Side-chain substitutions in a minibinder against a PadR family regulator

The binder covered a mostly helical surface of its target, a PadR family transcriptional regulator from Actinomycetes. Aromatic and proline side chains shared this surface with charged and polar ones, and adjoining loops and a strand completed it. All structures and changes in binding described here were computed, not measured.

Target sequence: MTPLGLAVLRLLRERPMHPYEVHQVIRDRAIDYAVKVRPGSLYHTFERLHQLTLIEPVETGREGRRPERTVYAITEVGHDAYLDNLRNLVRYPEEEYPVFVTAVEMLRTLDREEAVRLLEYRMTALEARLAADEQVHTSLTKRGLPRTSLLDHEFRHATRRAELEWVRELISEIRSGTLPWTDDEIKESPS

Starting binder sequence: GLKAALRRVLNQYRDNEGMSTHEFKSRSFKAMDDFDDDDVKEVFIAVFNAKDSSQVAKVLEDFIS

A model of the two together, with the target as the first chain:
């Protein structure tokens, strides 16, 4: 189940909603910080959840007129699937493939000087993103969200800070010459 | 803009024998992906509620005009 699918089920546990309402709630609660929401992905997600019988359409009547939009409710199987998928995401670390890890594996292709210049640019970008993370967290706190509703933002901030600190140390090690870089330097390094 | 993007989807539907209602809706929602929620609200709701391709086409035609 995708993160968006889990978010849809979570919201439908609260009350039945039209897909557009789900879209709005994800943005209003800043859930889209952790889960990207786009109309195309949301349409496919509702279709799949319905095909799996995890949600069902329910009629929301207006007296004397047909409903303007279909509202979906979570099913009992949907409640069980939500909890099971959430437990698995919490229990098991999934394999992730960050693009930067690929670049780090290949970093010695670049000369030390070029690697440092590019890493310094990255360091500046990470500093800007960390500042933006703090602004988002401050804004949500001012809106009265409790800390338990901000744990995803706190985790993202912590991981970005850890990356920034790692990059800073790497730059220092490359500049000082303490890190073997060329093939010859590596062959002669103590193991 | 949004109207131009949805016109392209409508034209794709008209030019493609055998495009299913599901595929027509899918392309319509994908065309909305990069636009502001306030701009897409009415067309999002109407396309989602459409029962068949004829209704999707009418929704897009009405929105575009």
């Amino acid at each position: 189940m995708t993160p968006l699918g889990l978010a849809v089920l979570r919201l439908l546990r609260e009350r039945p909603m039209h897909p557009y309402e789900v879209h709005q709630v994800i943005r209003d609660r800043a859930i889209d910080y952790a889960v990207k929401v786009r109309p195309g992905s949301l349409y496919h997600t509702f279709e799949r959840l319905h095909q799996l019988t995890l949600i069902e359409p329910v009629e929301t009547g207006r007296e004397g007129r047909r409903p303007e939009r279909t509202v979906y409710a979570i099913t009992e199987v949907g409640h069980d699937a939500y909890l099971d998928n959430l437990r698995n995401l919490v229990r098991y670390p999934e394999e992730e493939y960050p693009v930067f890890v690929t670049a780090v594996e290949m970093l010695r292709t670049l000369d030390r000087e070029e690697a440092v210049r590019l890493l310094e640019y990255r360091m500046t970008a990470l500093e800007a993103r960390l500042a933006a993370d703090e602004q988002v967290h401050t804004s949500l706190t001012k809106r009265g969200l409790p800390r338990t509703s901000l744990l995803d933002h706190e985790f993202r901030h912590a991981t970005r800070r850890a990356e920034l600190e790692w990059v800073r140390e790497l730059i220092s090690e490359i500049r000082s010459g303490t890190l073997p870089w060329t093939d010859d330097e590596i062959k002669e390094s103590p193991s | 803009g949004l109207k131009a993007a949805l016109r392209r989807v409508l034209n794709q539907y008209r030019d493609n024998e055998g495009m299913s209602t599901h595929e027509f809706k899918s392309r319509s929602f994908k065309a909305m992906d990069d636009f502001d929620d306030d701009d897409v609200k009415e067309v999002f709701i109407a396309v989602f509620n459409a029962k068949d391709s004829s209704q999707v086409a009418k929704v897009l035609e009405d929105f575009i005009s």

The 65-residue minibinder met the target through its second and third helices. Each candidate was built on the best design so far, called the template, and substitutions always refer to binder positions.

The first candidate combined M to F at position 32, in helix 2, with D to H at position 37, in helix 3. M32 had rested on target P39, while D37 had contacted target Y20 and H23 and formed a salt bridge with R27. The predicted result was a large loss of binding relative to the template. No reliable bound arrangement emerged, and the two effects could not be separated.

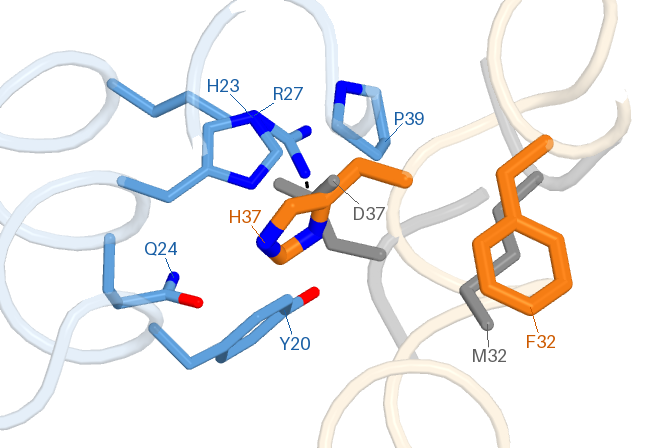
M32F and D37H, with old side chains in gray, new ones in orange, and target Y20, H23, R27 and P39 in blue. Throughout, dashed lines are the polar contacts of just the one model drawn; the discussion ignores those that don't recur across predictions.

Next came D to E at position 33, in helix 2, where aspartate had lain against target R38 and hydrogen-bonded to the backbone of G40. This variant was expected to bind far more weakly than the template. It could not be placed with confidence, perhaps because the extra methylene carried the carboxylate past its backbone partner.

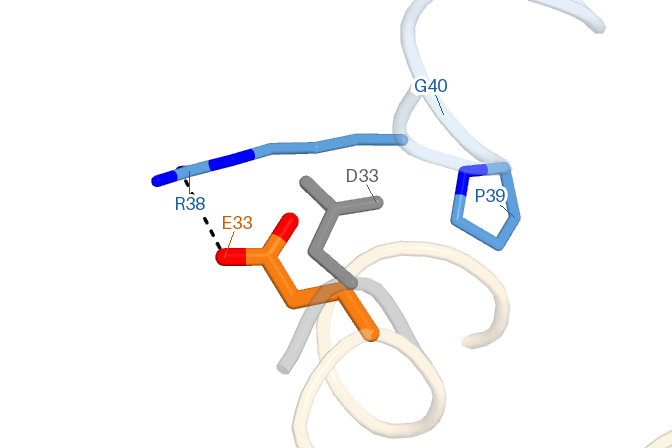
D33E beside target R38, P39 and G40.

N to D at position 11 altered a helix 1 residue with no lasting target contact. Applied to the template, it was predicted to favor binding and was carried forward. The aspartate made no lasting contact either, so the interface did not explain the gain.

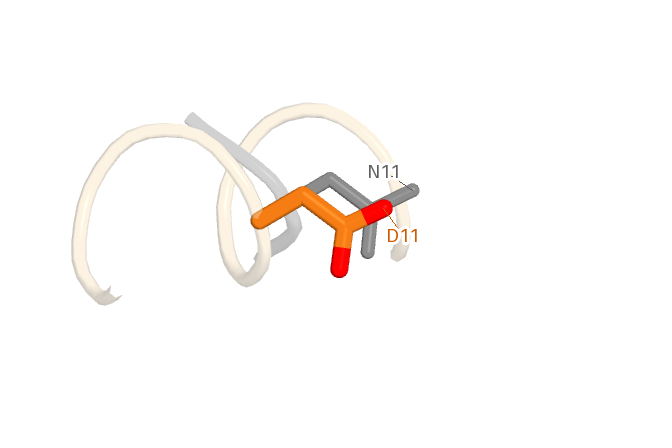
N11D, with no target residue near enough to draw.

F to V at position 48, in helix 3, replaced a ring nestled against target P19, Y43 and F46. When it was modeled, the complex was greatly destabilized. No dependable pose remained, and valine was probably too short to cover that hydrophobic patch.

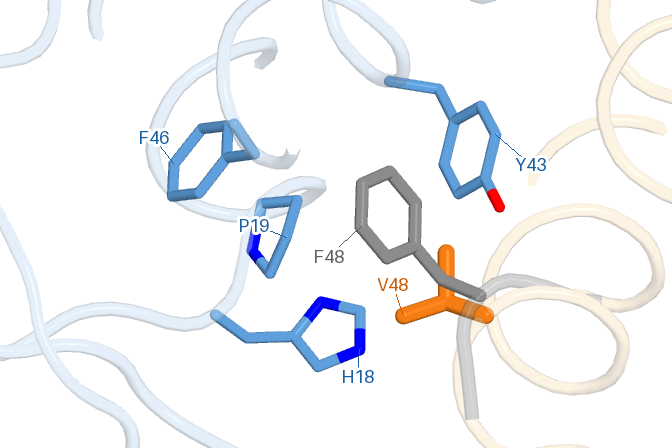
F48V near target P19, Y43 and F46.

Another candidate paired K to L at position 30, in helix 2, with F to R at position 48. K30 had only grazed target G40 and H44, whereas F48 had occupied the hydrophobic patch. Carrying both, the binder formed a far weaker predicted interaction than the template did. Its placement was uncertain; putting a charge among those rings was a plausible cause, though it was not tested alone.

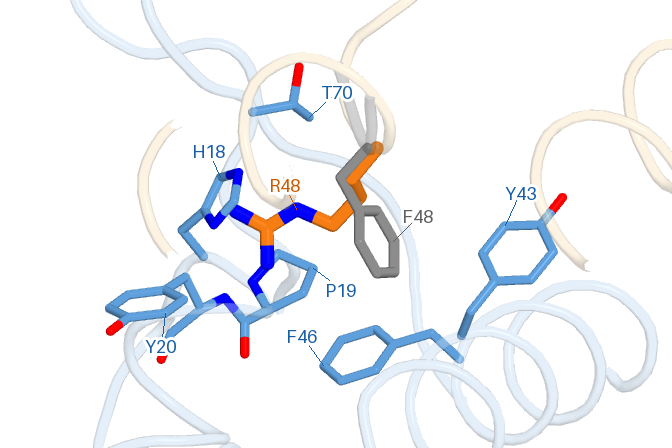
F48R laid onto the template's pose, near target P19, Y43 and F46.

N to D at position 49, in helix 3, changed an amide that had hydrogen-bonded to target H18 and leaned on R69. The result was a predicted gain in binding, and this candidate became the template. D49 kept both contacts and added hydrogen bonds to the side chain and backbone of target T70. A carboxylate likely suited these donors and the nearby positive arginine.

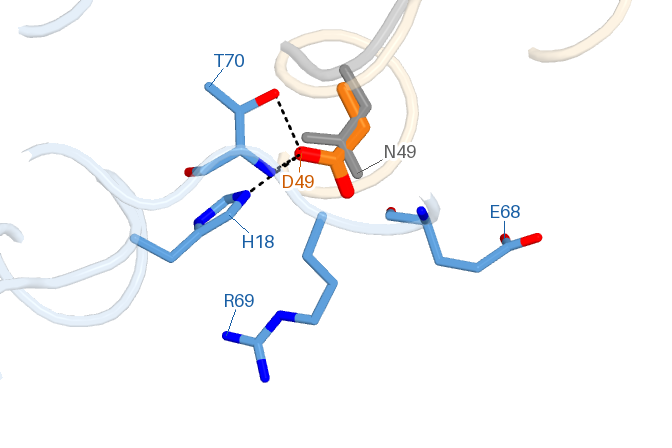
N49D among target H18, E68, R69 and T70.

D to Q at position 33 came with I to S at position 45, in helix 3. In this template, D33 had touched target R38 and P39 and hydrogen-bonded with K36 and G40, while I45 had covered target H18 and Y20. The variant was expected to bind far more weakly, and it had no trustworthy pose. Lost charge, lost nonpolar surface or both may have been responsible.

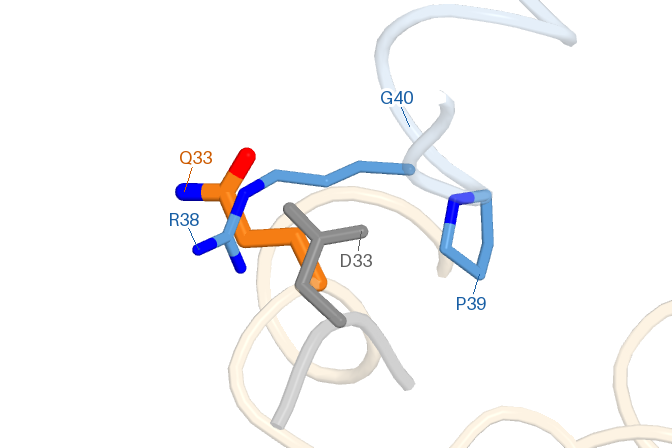
D33Q beside target R38, P39 and G40.

D to W at position 33 exchanged the same aspartate, next to target R38 and G40, for a bulky indole. It was predicted to disfavor binding strongly. No convincing complex formed, which, together with the glutamate and glutamine variants, suggested a need for a short, acidic side chain.

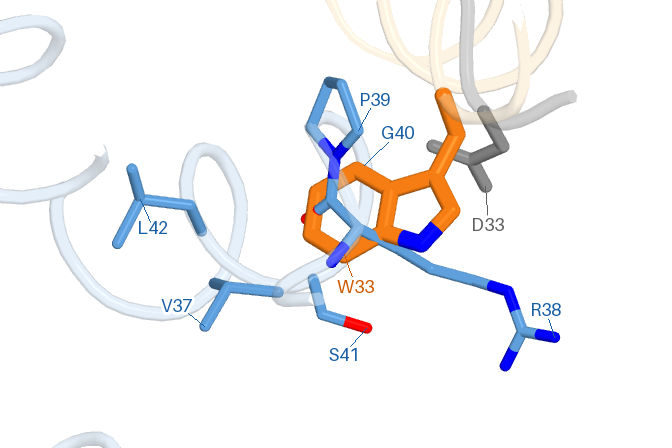
D33W laid onto the template's pose, along target V37 through L42.

S to V at position 26, in helix 2, accompanied K to I at position 41, in helix 3. The old residues had rested on target Y43 and Y20, respectively. The modeled complex was greatly destabilized. Both contacts survived, V26 also reached target H44, and binder F29 and D37 gained interactions, but binder H22 lost its hold on target Y43 and E47. The beta-branched side chains may have disturbed the seating of the helices, though neither could be singled out.

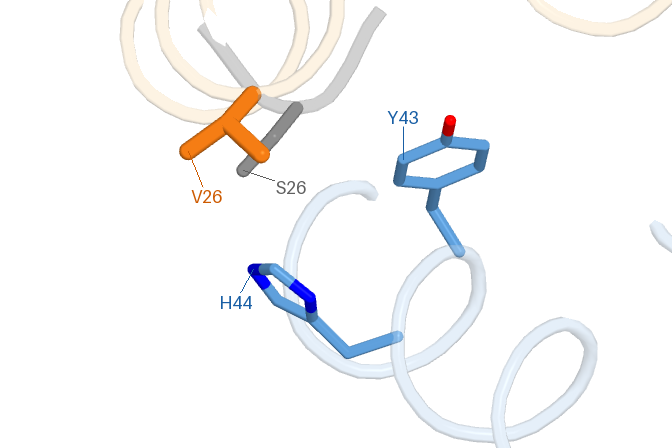
S26V beside target Y43 and H44.

K to L at position 51 changed a loop residue that had no persistent target partner. With it, the binder's predicted interaction was far weaker than the template's. The pose became uncertain, for reasons the contacts did not reveal.

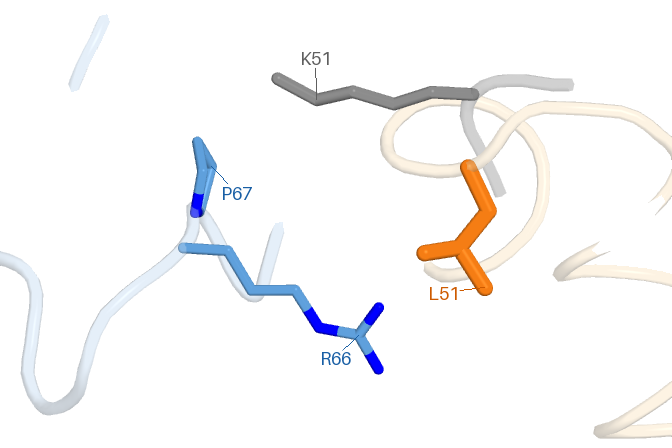
K51L laid onto the template's pose, near target R66 and P67.

F to Y at position 44, in helix 3, added a hydroxyl to a ring lying on target Y20 and P39. The computed result was near parity with the template, which was retained. Y44 kept those partners and hydrogen-bonded to target H23, but binder F48 lost touch with target F46, possibly offsetting the new bond.

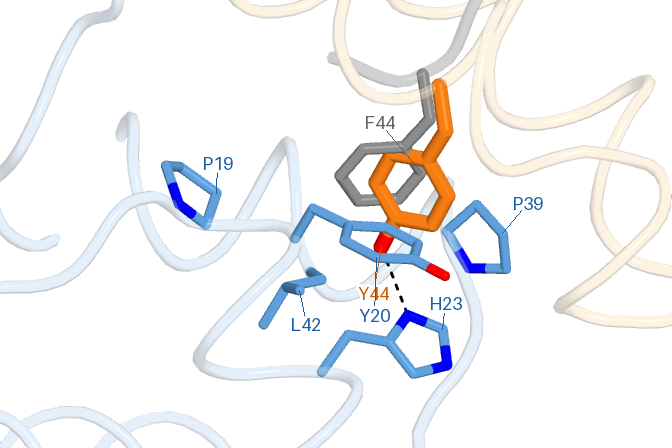
F44Y among target Y20, H23 and P39.

H to S at position 22, in helix 2, removed a ring that had touched target Y43 and E47 and hydrogen-bonded to the former. The variant was expected to bind about as tightly as the template and was not adopted. S22 hydrogen-bonded to target E47 instead, so one polar contact apparently stood in for another.

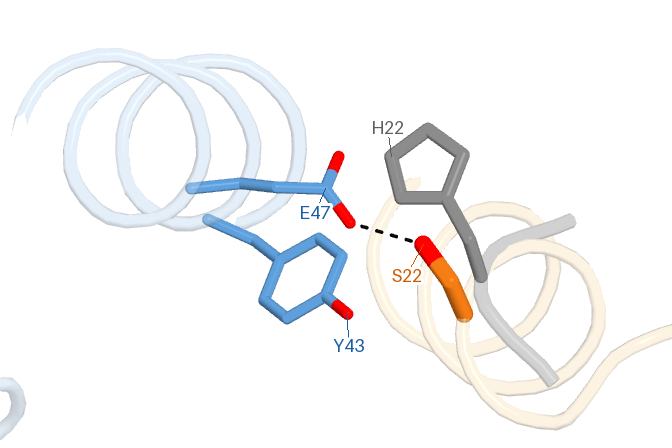
H22S beside target Y43 and E47.

K to L at position 30 was then combined with K to V at position 51. The first lysine had brushed target G40, and the second had lacked a regular partner. Together they were predicted to disfavor binding strongly. Neither new residue held a contact, the binder shifted, and its H22 left target Y43 and E47. The lysines may have mattered indirectly, through charge or solvation.

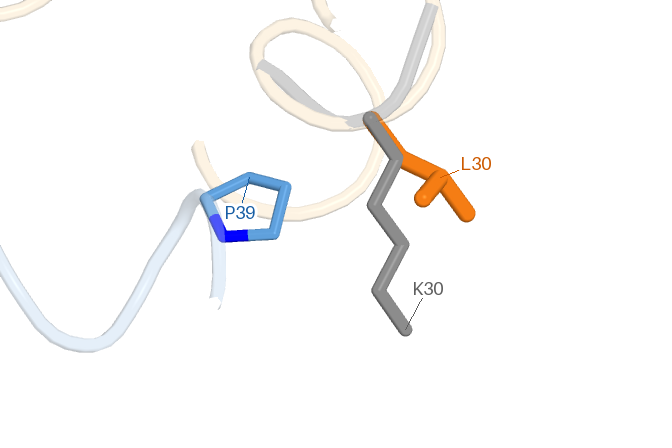
K30L near target P39, with the old binder laid onto the new pose.

S to A at position 26 took the hydroxyl from a residue set against target Y43. The modeled complex was essentially unaffected, and the template stayed. Alanine kept that contact, suggesting the hydroxyl was dispensable, although the backbone of binder D33 lost its hydrogen bond to target K36.

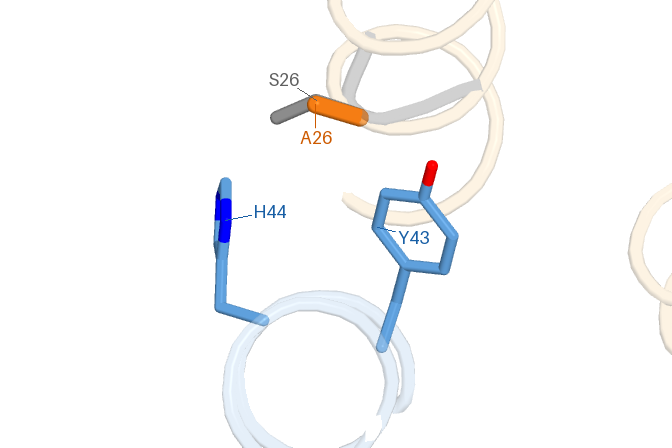
S26A beside target Y43 and H44.

H to N at position 22 was paired with F to I at position 48. H22 had engaged target Y43 and E47, and F48 had met target P19, Y43 and F46. Carrying both, the binder formed a far weaker predicted interaction, with no well-defined pose. This fitted a need for a large ring at position 48, though the asparagine could also have contributed.

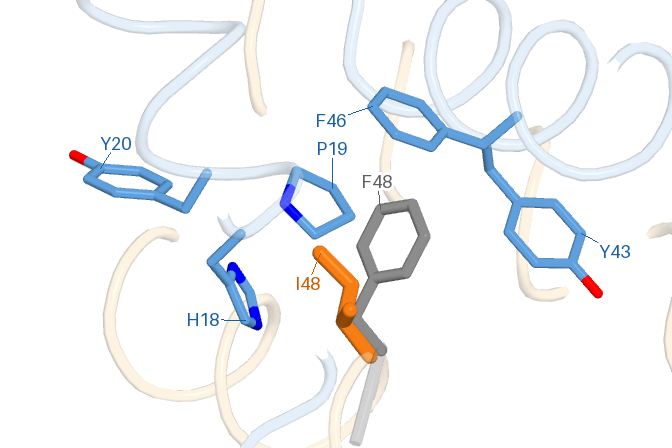
F48I laid onto the template's pose, near target P19, Y43 and F46.

D to W at position 37 was paired with F to W at position 48. D37 had touched target H23 and formed a salt bridge with R27, while F48 had sat on target P19, Y43 and F46. The result was a predicted gain over the template, and both were kept. W37 spread across target Y20, H23, V37, R38 and P39 and hydrogen-bonded to the V37 backbone, while binder D38 took over the salt bridge. W48 retained the old partners, reached target H18 and L42, and touched and hydrogen-bonded to Y72. Indoles offer a broad face and a hydrogen-bond donor, which probably suited these sites, but neither substitution was tested alone.

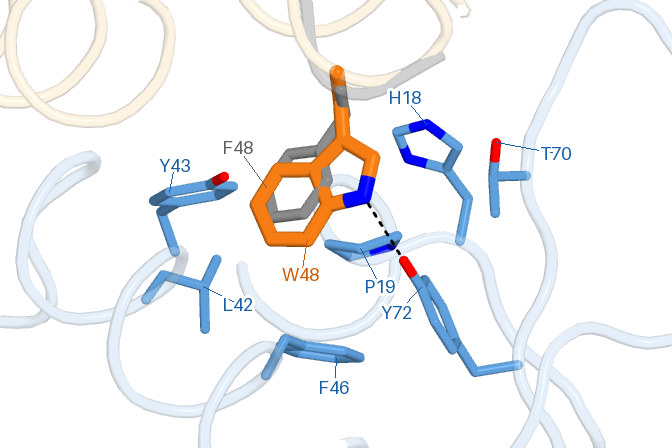
F48W among target H18, P19, L42, Y43, F46 and Y72.

That candidate was the best overall, and its predicted binding was far better than that of the start. It carried N to D at positions 11 and 49, D to W at position 37, and F to W at position 48.

Final binder sequence: GLKAALRRVLDQYRDNEGMSTHEFKSRSFKAMDDFDWDDVKEVFIAVWDAKDSSQVAKVLEDFIS

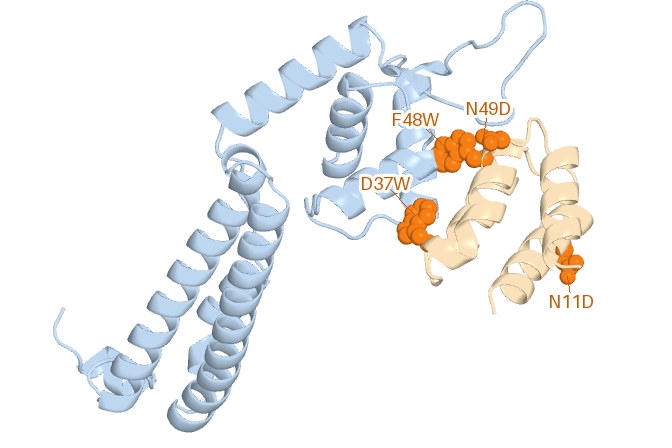
The final complex, with the target pale blue, the binder pale orange, and side chains differing from the start as orange spheres.

For this target, the predictions favored an aromatic face on binder helix 3: tryptophans together at positions 37 and 48, and phenylalanine or tyrosine at 44. Binder F29, M32 and I45 completed the nonpolar cover over target Y20, P39 and Y43. Around it, they favored aspartate at 33, beside target R38 and G40, and at 49, beside target H18 and T70, while binder D34 and D38 paired with target arginines. Aspartate at 11 helped without a direct contact. Position 22 accepted histidine or serine, and position 26 serine or alanine.

The predictions argued against enlarging binder D33, putting a nonaromatic residue at 48, or making K51 hydrophobic. Leucine at 30, phenylalanine at 32, histidine at 37, valine at 26, isoleucine at 41 and serine at 45 appeared only in poorly performing pairs, so their individual costs remained unknown.